The starting design was a 94-residue helical minibinder, set against the strands and loops of a dUTP diphosphatase from unclassified Crassvirales. None of the binders described here was made or assayed, and every structure and outcome is a computed prediction.

Target sequence: MDTSVKQTTLDVKFKKLYDDAILPYYATEDAVGLDCTAYSIRWDAQYNCWVYGLGFAVELPKGYGGFLYPRSSIYENNLSVCNAVGVIDPDYRGEVSVRFYEARFAKKYKINERCCQLVIMPYPKINVIETNNLSETKRGANGYGSTGK

Starting design: MIDPTDEQLDAMSNLGKIAYLLKRFAAEHGDEGAAEAAAAFFEKLELLNTDPEAYDAARDEIVEELEEVFEEFVEEHEEYPELIEELRELIAEL

The binder's first helix supplied much of the interface. Leu9, Met12 and Ser13 gathered around target Trp50, while Ser13 and Lys17 lay against target Trp43 and made polar contacts with target Glu102. From the second helix, Phe42, Leu45 and Asn49 met target Ala45, Trp43 and Arg42, respectively. The binder's N-terminal loop ran past target Lys110 and Ile111.

The first variant combined K17E, L45I and N49E, and computed binding went down sharply. Binder Lys17 had formed a salt bridge with target Glu102, while Leu45 and Asn49 had both engaged target Trp43. The variant could not be placed reliably on the target. Repulsion between the new Glu17 and target Glu102 is a plausible cause, though the three mutations were not separated here.

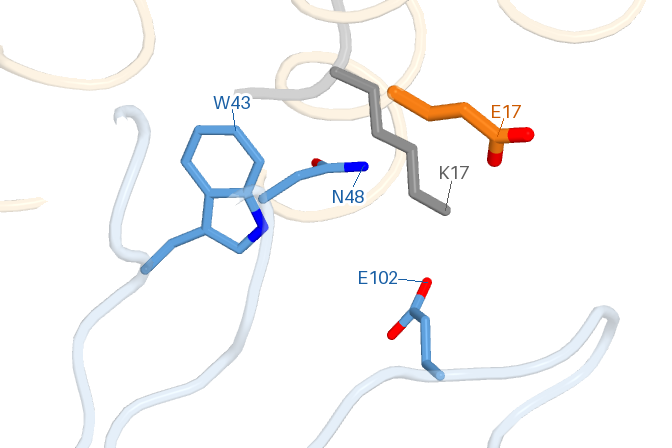
K17E near target Trp43, Asn48 and Glu102, with the old side chain in gray, the new one in orange and the target's residues in blue. Throughout, dashed lines are the polar contacts of just the one model drawn; a bond that most other predictions lack is treated as absent in the text.

With M12W, predicted affinity decreased. The tryptophan rested on target Trp50, as methionine had. Elsewhere, binder Asp6 gained a salt bridge to target Lys107, and binder Asp3 lost its salt bridge to target Lys110 and its hydrogen bond to target Ile111. The bulky ring may have nudged the helix out of position.

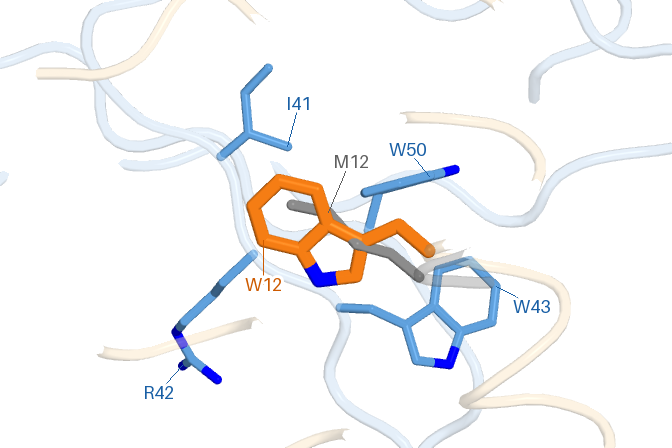
M12W beside target Ile41, Arg42, Trp43 and Trp50.

P4K, in the N-terminal loop, left computed binding about the same. The proline's backbone hydrogen bond to target Lys110 disappeared, and the lysine only grazed target Ile41 and Lys110. Binder Met12 picked up target Arg42, while Asp3 lost the same contacts as before, suggesting they were dispensable. The starting sequence remained the working design.

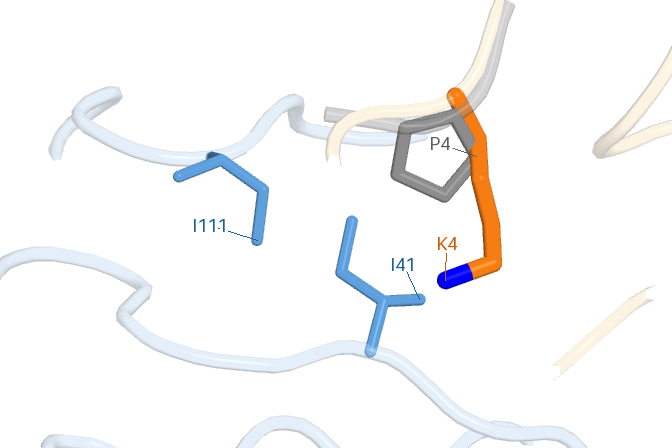
P4K with target Ile41 and Ile111.

Next came M1P, P4F and E67R, whose joint predicted effect was positive. Binder position 1 moved from target Ile111 to Tyr39, and Phe4 traded the backbone hydrogen bond for nonpolar contact with target Ile41. Binder Leu9 also reached target Lys110 and Met12 reached target Arg42, although Asp3 again lost its polar links. Position 67, on the third helix, had no lasting target contact either way. Better hydrophobic packing by the loop is a reasonable explanation, but no single mutation can take the credit. All three entered the working design.

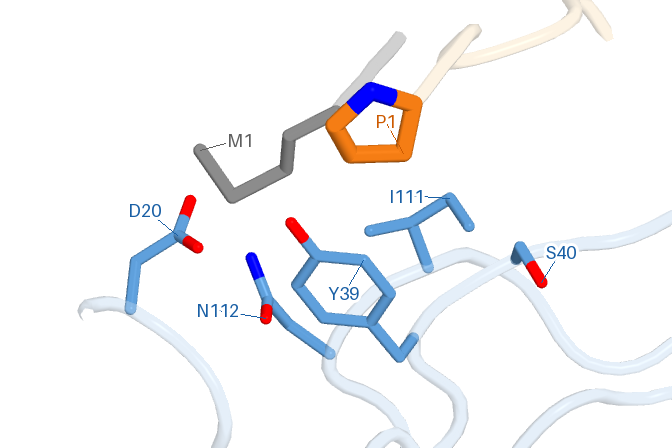
M1P with nearby target residues, including Tyr39, Ile111 and Asn112.

Predicted affinity decreased steeply with F4D, M12R and S13G, and no dependable binding arrangement emerged. Binder Phe4 had covered target Ile41, Met12 had leaned on target Arg42 and Trp50, and Ser13 had hydrogen-bonded to target Glu102. Charges probably suit those first two sites poorly, and glycine both removes a hydroxyl and tends to loosen a helix.

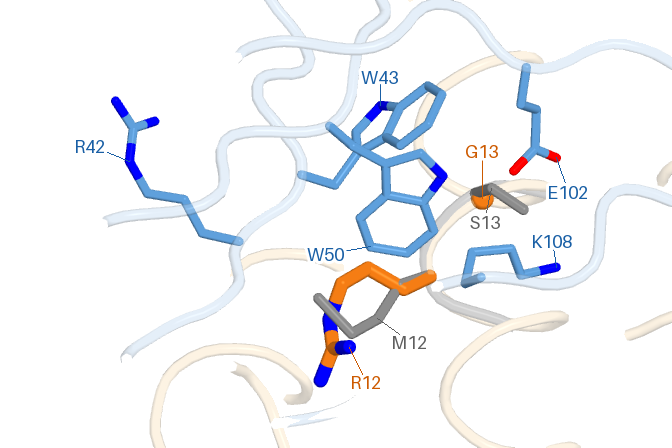
S13G and M12R, laid onto the earlier design's pose, near target Arg42, Trp43, Trp50 and Glu102.

H29I made computed binding go down. Neither side chain, far along the first helix, kept in contact with the target. Target Arg42 gained contact with binder Asn49 and lost it with Met12, but the contacts do not clearly explain the result.

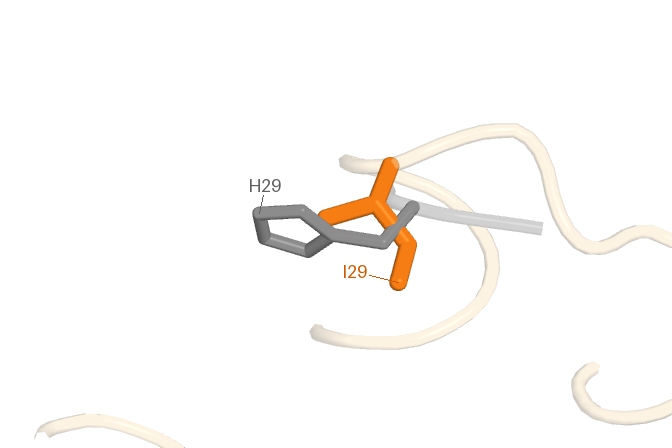
H29I, with no target residue close enough to be drawn.

For D3W, L9Q and M12L together, the predicted effect was strongly negative. Binder Asp3 had touched target Ile111, Leu9 had nestled among target Trp50, Lys108 and Lys110, and Met12 had spanned target Arg42 and Trp50. The variant's position on the target was uncertain. A polar glutamine may fit badly between an aromatic ring and the hydrocarbon stems of lysines, though either accompanying mutation could have contributed.

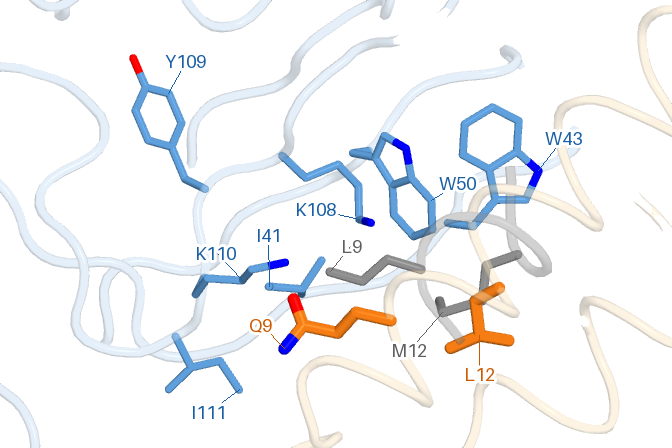
L9Q and M12L among target residues including Ile41, Trp50, Lys108 and Lys110.

Pairing G16Q with Y20T sent computed binding far down, leaving no trustworthy model of the complex. Binder Gly16 had skimmed target Trp43 and Asn48, and Tyr20 had rested against that same asparagine. Glutamine may need room that this close approach lacks, while threonine has much less reach than tyrosine.

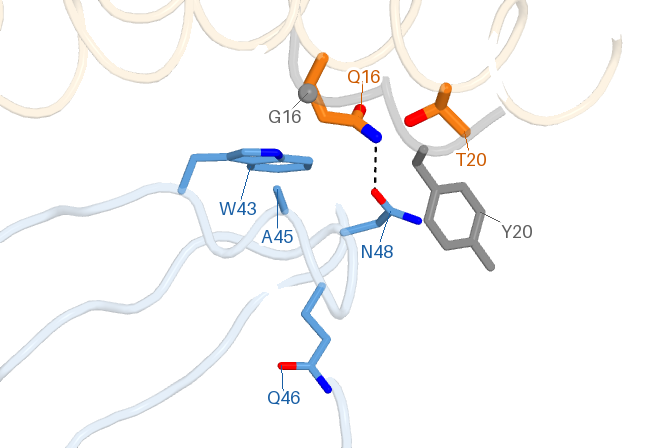
G16Q and Y20T facing target Trp43, Ala45, Gln46 and Asn48.

The single mutation M12A decreased predicted affinity. Where methionine had lain against target Arg42 and Trp50, alanine made only glancing contact with target Trp43 and Trp50. A methyl group appears too short to fill this space.

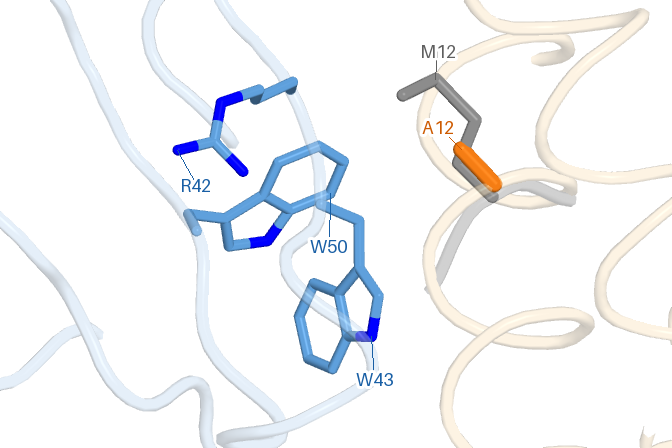
M12A next to target Arg42, Trp43 and Trp50.

P1M and D6E together had a negative predicted effect. The restored methionine kept target Tyr39 and added Ile111. Binder Glu6, however, merely brushed target Lys107 and Lys110, where Asp6 had formed a salt bridge to Lys110. Losing that bridge may explain the result, since keeping a charge does not guarantee keeping its geometry, but D6E was not tried alone.

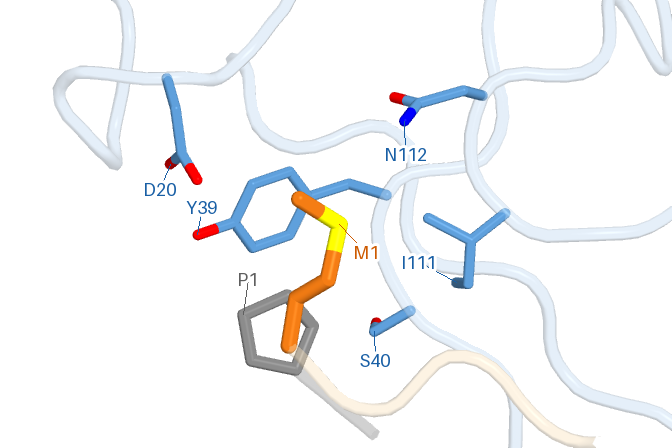
P1M with surrounding target residues, including Tyr39 and Ile111.

When N49E was made on its own, predicted affinity increased. In the working design, Asn49 of the second helix had only a faint contact with target Trp43. Glutamate settled against target Arg42 and hydrogen-bonded to the Trp43 backbone, recovering contacts that asparagine had made at the start. Its extra length probably helped, and its charge may suit the neighboring arginine. N49E was carried forward. The result also points to K17E or L45I as the likelier trouble in the first variant, although the background had since changed.

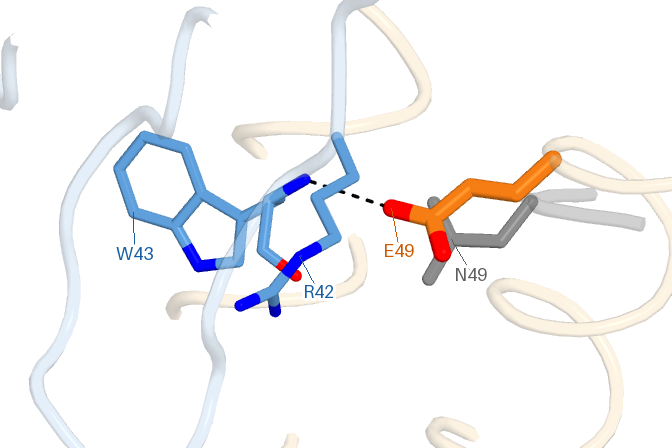
N49E alongside target Arg42 and Trp43.

Computed binding went down heavily with M12P and K44L, and the variant found no convincing placement. Binder Met12 had contacted target Arg42 and Trp50, whereas Lys44 had no stable partner on the target. Proline is the likelier culprit, because it removes the long side chain and disrupts a helix's backbone hydrogen bonding.

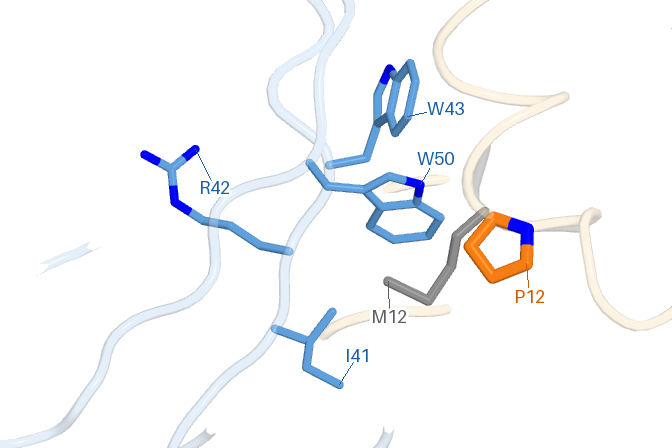
M12P, laid onto the earlier design's pose, with target Ile41, Arg42, Trp43 and Trp50.

K17H with Y20V brought a large decrease in predicted affinity. Binder Lys17 had stretched across target Trp43 to Glu102, and Tyr20 by now covered target Ala45, Gln46 and Asn48. The new contacts could not be modelled with confidence. Histidine is shorter than lysine and mostly uncharged, and valine lacks tyrosine's broad ring, so both sites may have suffered.

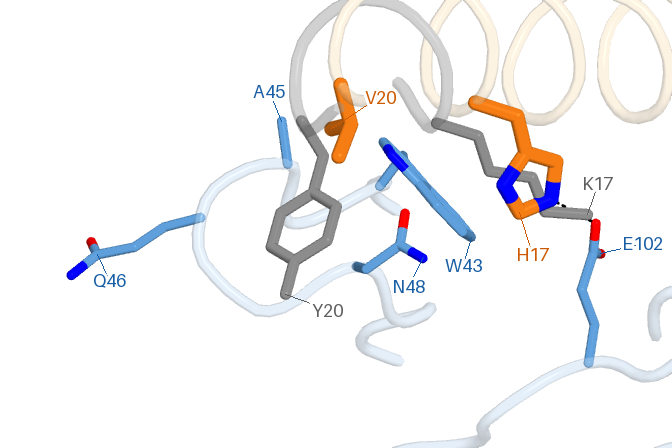
K17H and Y20V opposite target Trp43, Ala45, Gln46, Asn48 and Glu102.

Taken alone, M12L had a strongly negative predicted effect. Leucine kept the contact with target Trp50 but lost target Arg42. Since tryptophan and alanine also fell short, hydrophobicity seems insufficient here, and the site probably favors methionine's slim, flexible shape. This mutation may also have contributed to the earlier drop alongside D3W and L9Q.

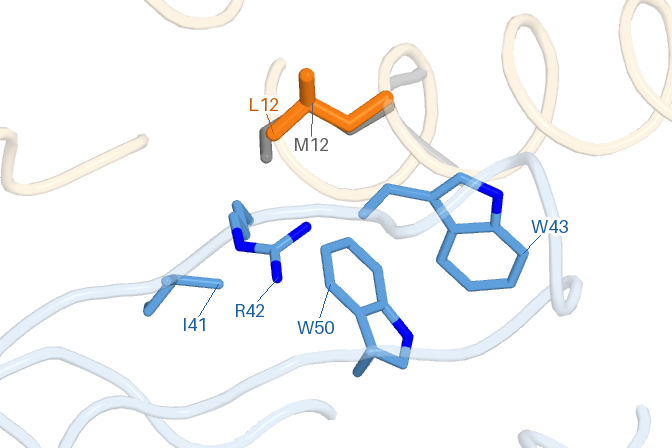
M12L amid target Ile41, Arg42, Trp43 and Trp50.

With D3E and I91L, computed binding went up. Binder Glu3 lay against target Ile111 just as aspartate had, and position 91, in the fourth helix, made no persistent target contact before or after. The contacts do not explain the gain or show which mutation produced it. Both joined the working design.

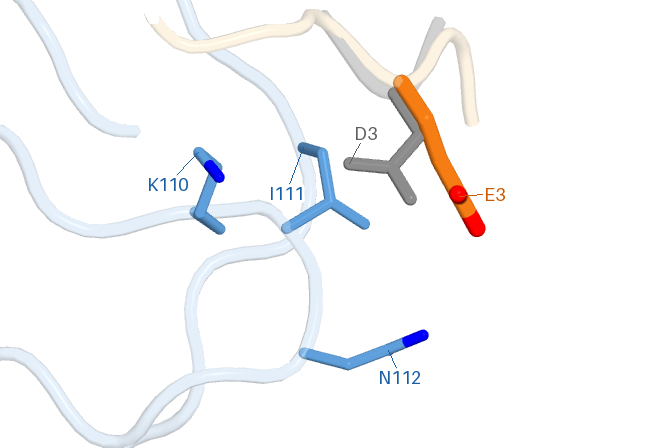
D3E near target Lys110, Ile111 and Asn112.

A27V, P81E and L87I left predicted affinity essentially unchanged. None of these binder positions, in the first and fourth helices, engaged the target consistently with either side chain. The mutations were not kept.

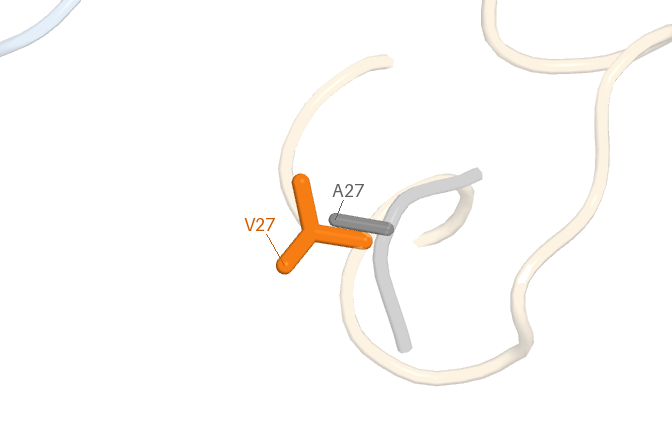
A27V, with no target residue near enough to appear.

The best design overall carried M1P, D3E, P4F, N49E, E67R and I91L. Its computed binding was far above that of the starting design, and its interface was predicted with confidence.

Final design: PIEFTDEQLDAMSNLGKIAYLLKRFAAEHGDEGAAEAAAAFFEKLELLETDPEAYDAARDEIVEELREVFEEFVEEHEEYPELIEELRELLAEL

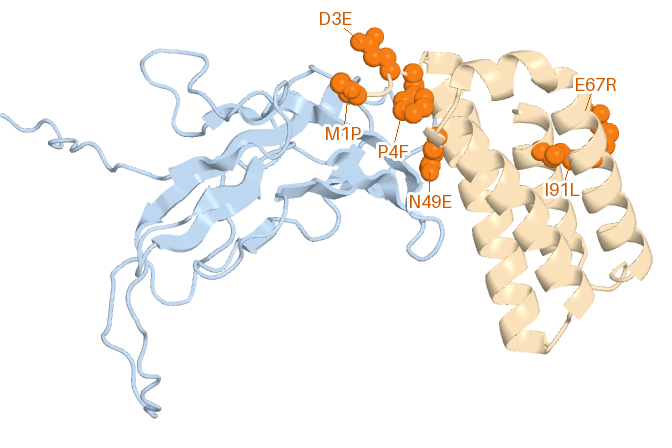
The whole final complex, with the target in pale blue, the binder in pale orange and the side chains that differ from the start as orange spheres.

For this target, the predictions favor a helix fitted closely over Trp43 and Trp50. The clearest preference is for methionine at binder position 12. Around it, they favor hydrophobic Leu9, a small hydrogen-bonding Ser13, compact Gly16, a long positive Lys17 facing target Glu102, and aromatic Tyr20, although these were only changed in combinations.

At the edges, the favored binder sets Pro1 and Phe4 against target Tyr39 and Ile41, pairs Asp6 and Asp10 with target Lys110 and Lys108, and extends Glu49 to target Arg42 and the Trp43 backbone. Binder Phe42 and Leu45 add nonpolar contact from the second helix. The predictions argue against bulky, branched or tiny replacements at position 12 and, more tentatively, against polar side chains at the hydrophobic contacts, loss of the positive charge at 17, and new prolines or glycines within the binding helix.